# Side-chain changes in a minibinder against a Zophobas morio GSKIP domain protein

The target was a GSKIP domain-containing protein from Zophobas morio, possibly a single domain of the full protein.

Target sequence: MTEKVLDAENWKLEALAVVKDIENHVKSITVLNGTDQQIYFNLTTIEGNDFCIELSGSGFRVAGKSYNQKSDENEDFFETPYSLLDHVSPSFHKSFGNELLSKLTDLSNKNL

Starting minibinder, 76 residues: MSEEKLSKEAFEIAVKELEEALALLRERRKKIKEKLKNEEKLSKAEVAAAYFSLRRTEKMIEYISRMLEDVIKAYQ

Predicted starting complex, target first:
């Protein structure tokens, strides 16, 4: 039943591509060591919340609500890093609107 | 209060950013598909990685497209 998705080297390469896709939408992200079956990230959202994320053939899931935590019972899988961020980072959608756009919106609201 | 101009400008910037992200993802998809045209010349590991990346890229395109639709609807 186990299909060959990727090997450990290619999980690392895929994880690095994910970093490039979302590094501008998070406060920080770091690739951890993985296996032939999955790889992990330590991620801090724009809001400053820490997560450990698993990427596998099943997709992305929250593996922990702190760095290096790989035993969280959260079973939700997301197909993309964007949908995962939408789940854990309320401000994620605003990050696509550019940091400048977010600042301009905040400044306008504050002056009122 | 003249909030309409800033709101319209904010909307236009958001749409531009989403469309630029979508363009980059579509270019990535195109490059992966070009690589796979010569699939028989790739190792098994390279083929697997290309198909996995392609699937993820296509799902990301779907996500950004939906977000763009949502932004347009929310502005109206």

The site on the target combined acidic residues (Glu14, Asp21, Glu79, Asp86) with nonpolar and aromatic ones (Leu6, Trp11, Phe60, Tyr82, Phe96). The binder met it with two helices, the second supplying most of the contacts. All structures and binding outcomes here were computed rather than measured. Each round modified the current lead, meaning the best design up to that point.

## Round 1: Glu17→Lys + Leu25→Ile

The binder bearing Glu17→Lys + Leu25→Ile was predicted to stick less well than the starting design. In helix 1, Glu17 had rested on the target's Phe96, whereas lysine lay against target Leu100. Position 25 exchanged a faint contact with target Tyr82 for packing on Asp21. Binder Ile64 also left target Phe96, so poorer coverage of that ring may explain the loss.

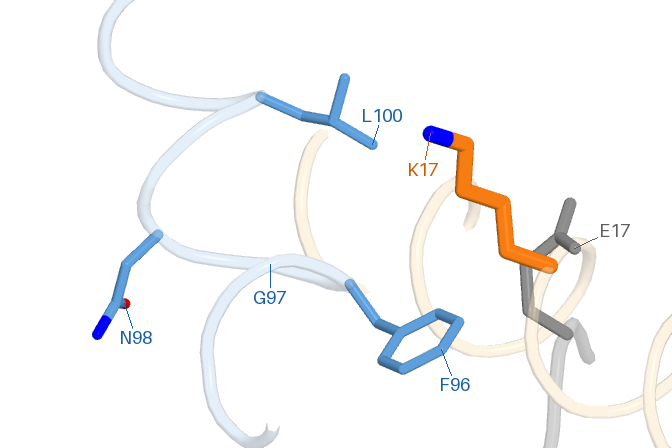
Glu17→Lys near target Phe96, Gly97 and Leu100, with the old side chain gray, the new one orange and target residues blue. Throughout, dashed lines are the polar contacts of just the one model drawn; only those that persist from model to model count as bonds in the text.

## Round 2: Met60→Leu + Tyr63→Arg

The predicted affinity conferred by Met60→Leu + Tyr63→Arg trailed far behind that of the starting design. In helix 2, Met60 had nestled among the target's Asp21, Thr80, Pro81 and Tyr82. Binder Tyr63 had packed against target Tyr82 and Ser83 and hydrogen-bonded to Asp86. The variant could not be placed reliably. Branched leucine may have fitted poorly, or arginine may have been no substitute for a ring.

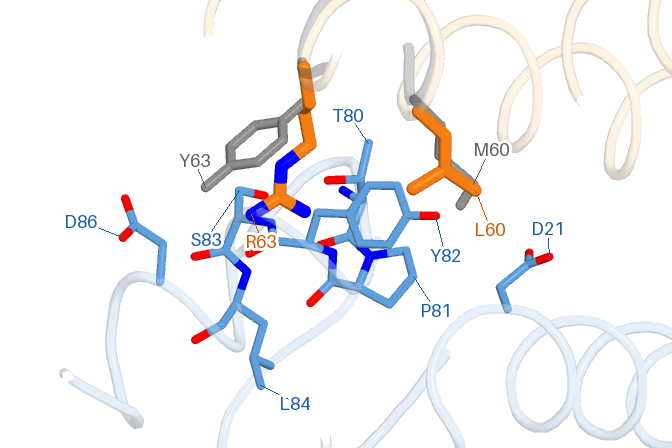
Met60→Leu + Tyr63→Arg laid onto the earlier pose, with target Asp21, Tyr82, Ser83 and Asp86.

## Round 3: Ile13→Thr + Glu17→Asn

With Ile13→Thr + Glu17→Asn, the modelled interaction was undermined. Position 13 in helix 1 went from grazing target Gly97 to grazing Ser95. Position 17 gave up target Phe96 for a hydrogen bond to the Ser95 backbone. The binder shifted and its Tyr63 lost the bond to target Asp86, so the new bond apparently did not cover the losses.

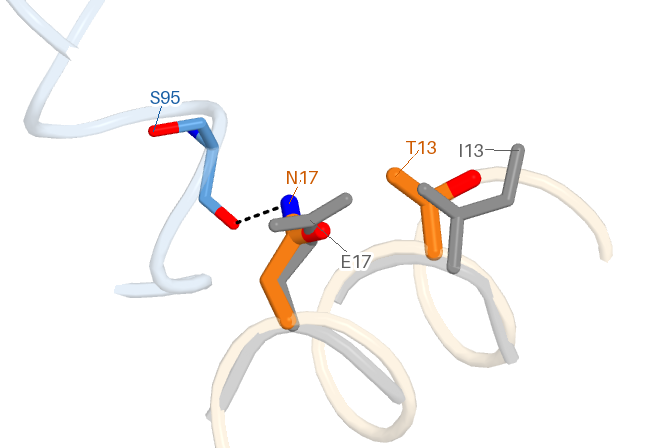
Ile13→Thr + Glu17→Asn near target Ser95, with the old binder laid onto the new pose.

## Round 4: Ala10→Gln + Leu18→Tyr

Predicted affinity for the Ala10→Gln + Leu18→Tyr variant went up, making it the current lead. In helix 1, position 10 lost its contact with target Leu101, while tyrosine kept leucine's place on target Phe96. Elsewhere, binder Glu4 gained packing and a salt bridge with target Lys94, and binder Glu17 hydrogen-bonded to the backbone of target Gly97. Pairing two aromatic rings plausibly helped, but neither change was tested alone.

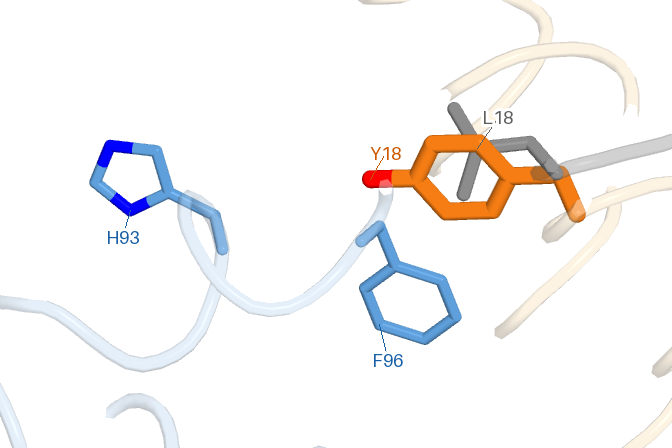
Leu18→Tyr beside target His93 and Phe96.

## Round 5: Ser2→Pro + Arg56→Leu

Ser2→Pro + Arg56→Leu came next, and this design was predicted to bind more strongly than the current lead. Position 2, in a loop, had no lasting target contact in either form. In helix 2, Arg56 had formed a salt bridge with target Glu14, hydrogen-bonded to the Glu79 backbone and leaned on Phe60. Leucine simply packed against target Phe60 and Thr80, and binder Glu4 let go of target Lys94.

Partly burying a charge costs favorable contacts with water, so a nonpolar side chain may have suited this spot better, though proline could also have contributed. Both changes were carried forward.

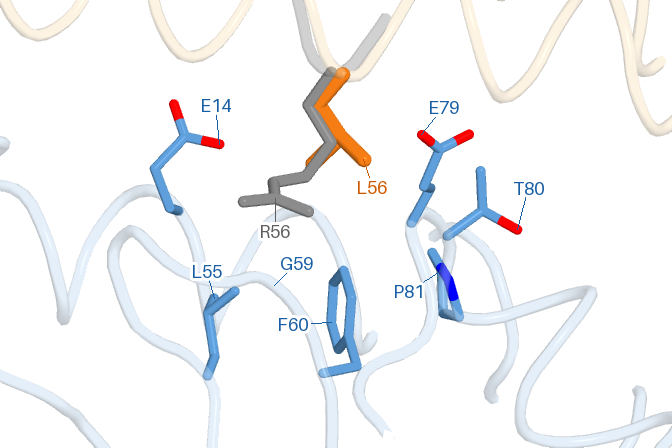
Arg56→Leu among target Glu14, Phe60, Glu79 and Thr80.

## Round 6: Phe52→Leu + Tyr63→Asn

Incorporating Phe52→Leu + Tyr63→Asn sharply reduced predicted affinity. Phe52 in helix 2 had covered the target's Val5, Leu6, Trp11 and Glu14, while binder Tyr63 had engaged target Tyr82, Ser83 and Asp86. No trustworthy complex emerged. Removing both rings probably took away too much packing surface.

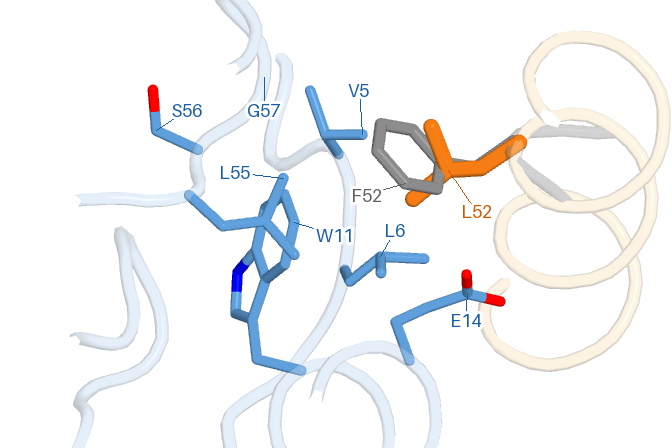
Phe52→Leu laid onto the earlier pose, with target Val5, Leu6, Trp11 and Glu14.

## Round 7: Val15→Lys + Glu17→Gln

The binder bearing Val15→Lys + Glu17→Gln was expected to hold the target less well than the current lead. Position 15 in helix 1 stayed out of the interface. Glutamine removed a negative charge near target Glu99, but it only brushed Ser95 through Asn98, losing the Phe96 packing and the Gly97 hydrogen bond. Binder Ile13 also left target Gly97, and helix 2 gained some contacts and lost others. The looser fit of helix 1 may have outweighed any relief from repulsion.

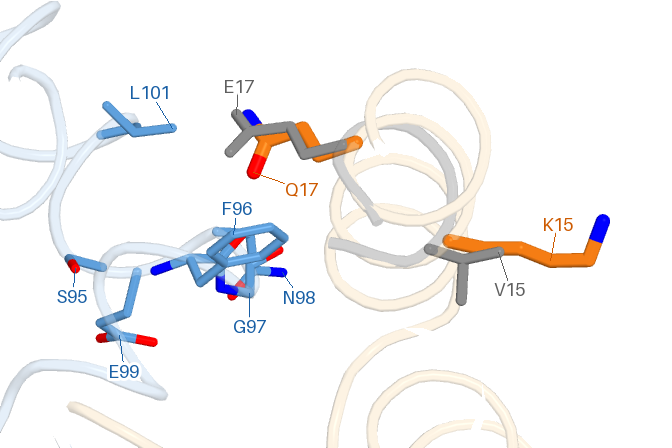
Val15→Lys + Glu17→Gln with target Phe96, Gly97 and Glu99.

## Round 8: Ile13→Thr

The computed affinity with Ile13→Thr alone roughly equalled that of the current lead, and the change was not kept. Both side chains packed against target Gly97, probably because both branch close to the backbone. This hinted that Asn17 had been the problem in round 3, although the lead had changed since then.

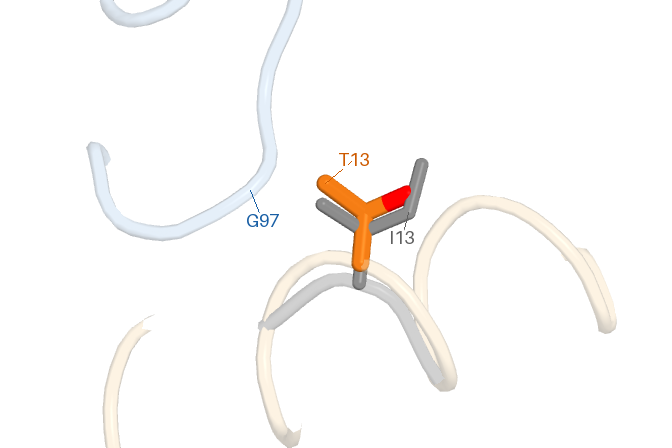
Ile13→Thr beside target Gly97.

## Round 9: Ile64→Met + Met67→Gln

Ile64→Met + Met67→Gln weakened the predicted interaction. In helix 2, position 64 kept its contacts with target Tyr82 and Phe96. Binder Met67 had lain against the target's Phe92, His93 and Phe96, but glutamine found no stable partner. The likelier cause was therefore position 67, since a polar amide suits an aromatic patch less well than methionine does.

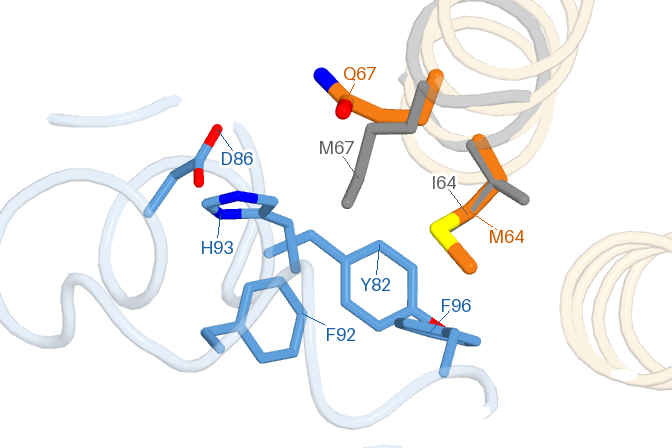
Ile64→Met + Met67→Gln with target Tyr82, Phe92, His93 and Phe96.

## Round 10: Lys59→Arg + Tyr63→Met

Predicted affinity for the Lys59→Arg + Tyr63→Met variant fell steeply. Lys59 in helix 2 had formed a salt bridge with target Glu79, which arginine could in principle preserve. Methionine, however, could not reproduce tyrosine's ring or its hydrogen bond to target Asp86. That made position 63 the stronger suspect, but there was no dependable structure to check.

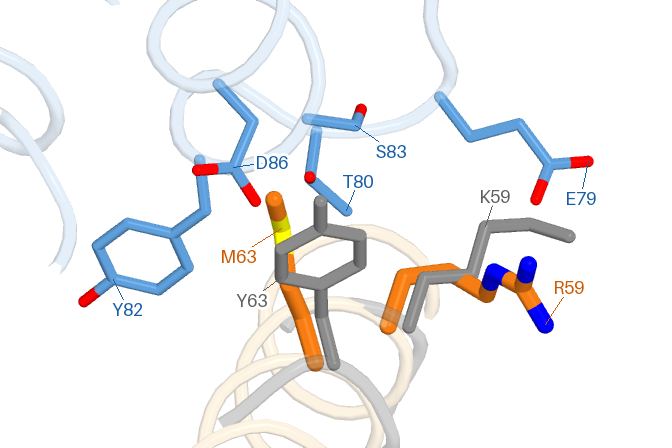
Lys59→Arg + Tyr63→Met laid onto the earlier pose, with target Glu79, Tyr82, Ser83 and Asp86.

## Round 11: Ala45→Asn + Phe52→Lys

When Ala45→Asn + Phe52→Lys was evaluated, predicted binding was far weaker than for the current lead. Ala45 in helix 2 had only skimmed target Asp7 and Asn10, whereas binder Phe52 had sat on the patch around target Leu6 and Trp11. The variant's placement was uncertain. A charge probably suited that largely nonpolar patch badly, even with target Glu14 nearby.

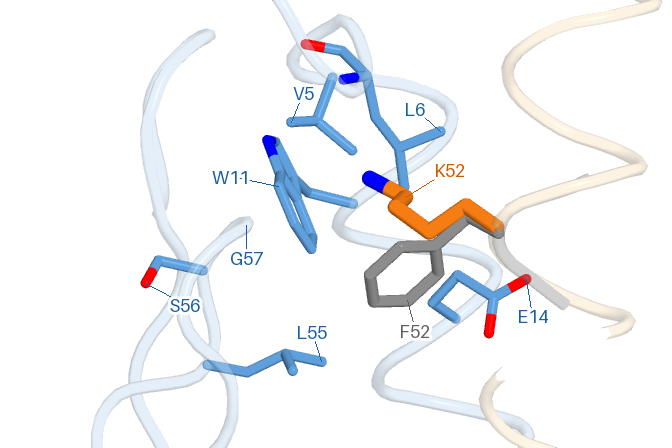
Phe52→Lys laid onto the earlier pose, with target Val5, Leu6, Trp11 and Glu14.

## Round 12: Ala45→Pro + Tyr63→His

Incorporating Ala45→Pro + Tyr63→His left predicted affinity about the same, so the current lead stayed. Proline skimmed target Asp7 and Asn10 as alanine had, and binder Phe52 lost touch with target Val5. Histidine no longer packed on target Asp86, but kept the hydrogen bond to it and the contacts with Tyr82 and Ser83. Unlike arginine, asparagine or methionine, it offered both a ring and a hydrogen-bond donor, which may be why it was tolerated.

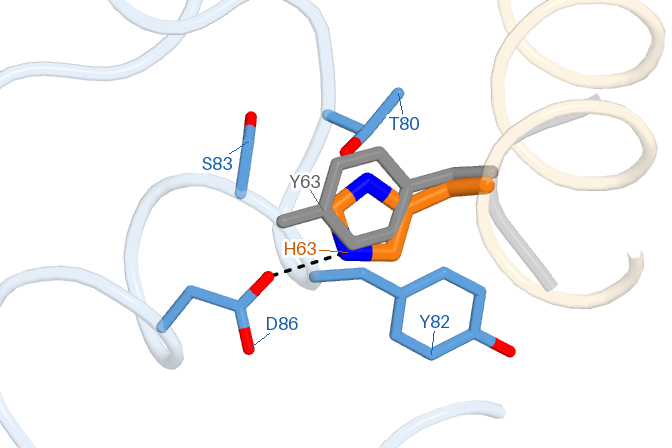
Tyr63→His with target Tyr82, Ser83 and Asp86.

## Round 13: Glu17→Ala + Tyr18→His

The binder bearing Glu17→Ala + Tyr18→His was predicted to stick about as well as the current lead and was not adopted. Both new residues still rested on target Phe96. The backbone of target Gly97 lost its hydrogen bond with position 17, and that of target His93 lost one with position 18. Binder Ile13 gained target Leu100, while binder Met60 lost target Asp21. Retained packing and less repulsion from target Glu99 may have offset the missing bonds.

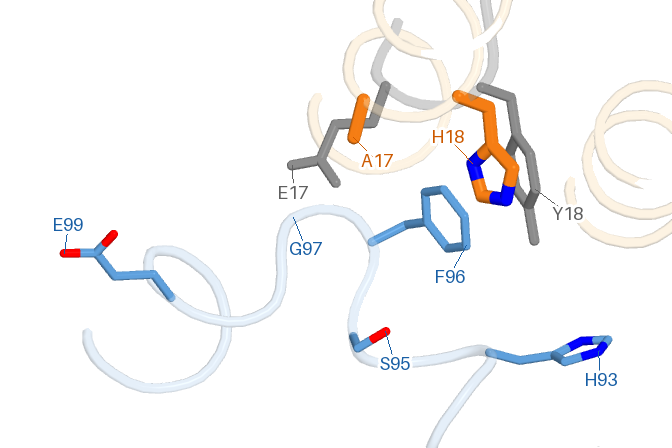
Glu17→Ala + Tyr18→His with target His93, Phe96, Gly97 and Glu99.

## Round 14: Ala21→Thr

The predicted affinity conferred by Ala21→Thr exceeded that of the current lead, and the change was kept. In helix 1, alanine had made no consistent contact, while threonine just reached target Tyr82 and Phe96. Binder Phe52 lost target Val5. Threonine may have filled a small gap, though such light contacts do not fully explain the gain.

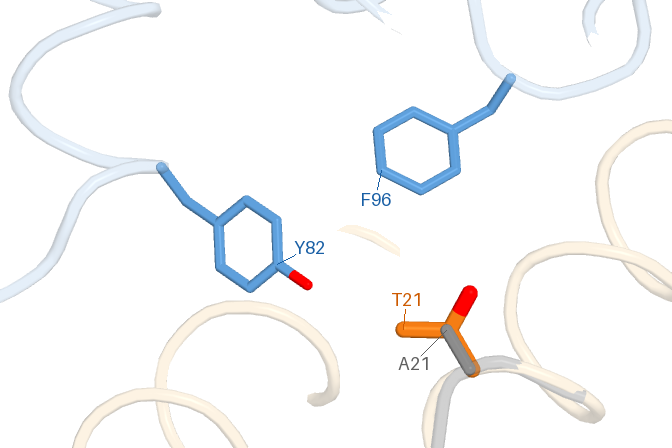
Ala21→Thr beside target Tyr82 and Phe96.

## Round 15: Glu17→Phe

Due to Glu17→Phe, the modelled interaction was severely undermined. Glutamate had packed on target Phe96 and bonded to the Gly97 backbone. Phenylalanine did neither, settling against target Gly97 and Leu100. Since alanine had been tolerated without that bond, excess bulk and the lost Phe96 contact seemed the better explanation.

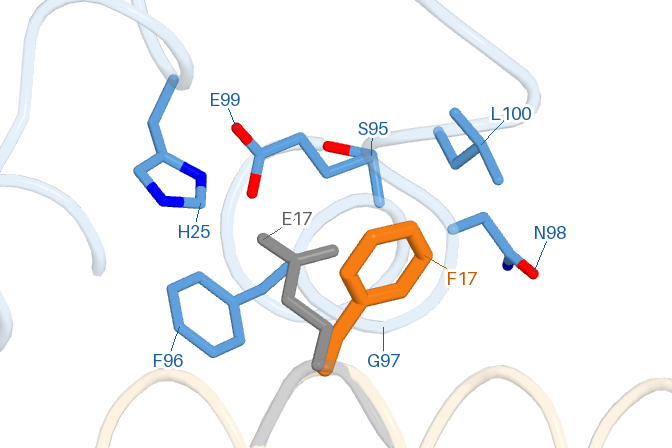
Glu17→Phe with target Phe96, Gly97, Glu99 and Leu100.

## Round 16: Ala45→Ile + Ser53→Val

Predicted affinity for the Ala45→Ile + Ser53→Val variant went down. Isoleucine turned a marginal contact into packing on target Leu6 and Asp7. Further along helix 2, valine lacked the hydroxyl through which Ser53 had bonded to target Glu14, and it hardly reached that residue. The lost bond probably cost more than the new packing returned.

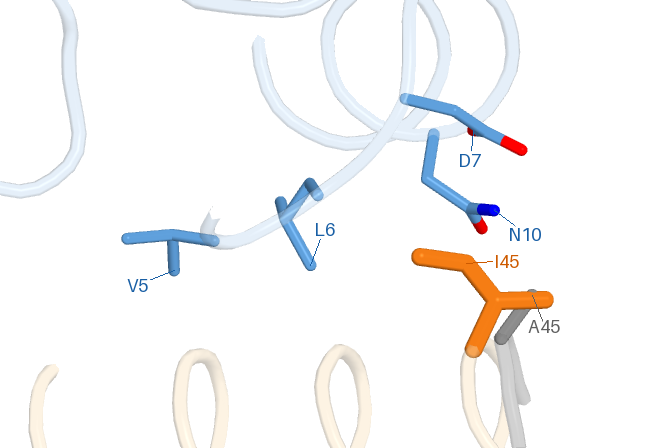
Ala45→Ile with target Leu6, Asp7 and Asn10.

## The resulting design and what the target wants

The best design came from round 14 and carried Ser2→Pro + Ala10→Gln + Leu18→Tyr + Ala21→Thr + Arg56→Leu. It was predicted to bind far better than the start, with a confidently modelled interface.

Final sequence: MPEEKLSKEQFEIAVKEYEETLALLRERRKKIKEKLKNEEKLSKAEVAAAYFSLRLTEKMIEYISRMLEDVIKAYQ

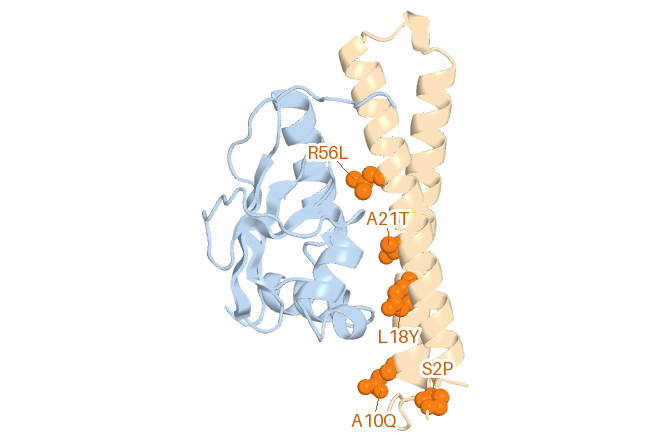
The final complex, with the target pale blue, the binder pale orange and side chains that differ from the start as orange spheres.

In binder helix 2, the predictions favored phenylalanine at 52 against target Leu6 and Trp11, and a hydrogen-bonding ring at 63, tyrosine or histidine, facing target Asp86. Nonpolar binder residues Leu56, Met60, Ile64 and Met67 covered the target's Phe60, Tyr82 and Phe96, while binder Ser53, Lys59 and Arg28 (in helix 1) paired with target Glu14, Glu79 and Asp21, respectively. In helix 1, the predictions favored surrounding target Phe96, with glutamate or alanine at 17, a ring at 18 and threonine at 21.

They disfavored designs that removed the ring at binder position 52 or 63, made 67 polar, took the hydroxyl from 53 or drew 17 away from target Phe96. Most of these preferences were inferred from paired changes, so the firmest were for threonine at 21 and against phenylalanine at 17.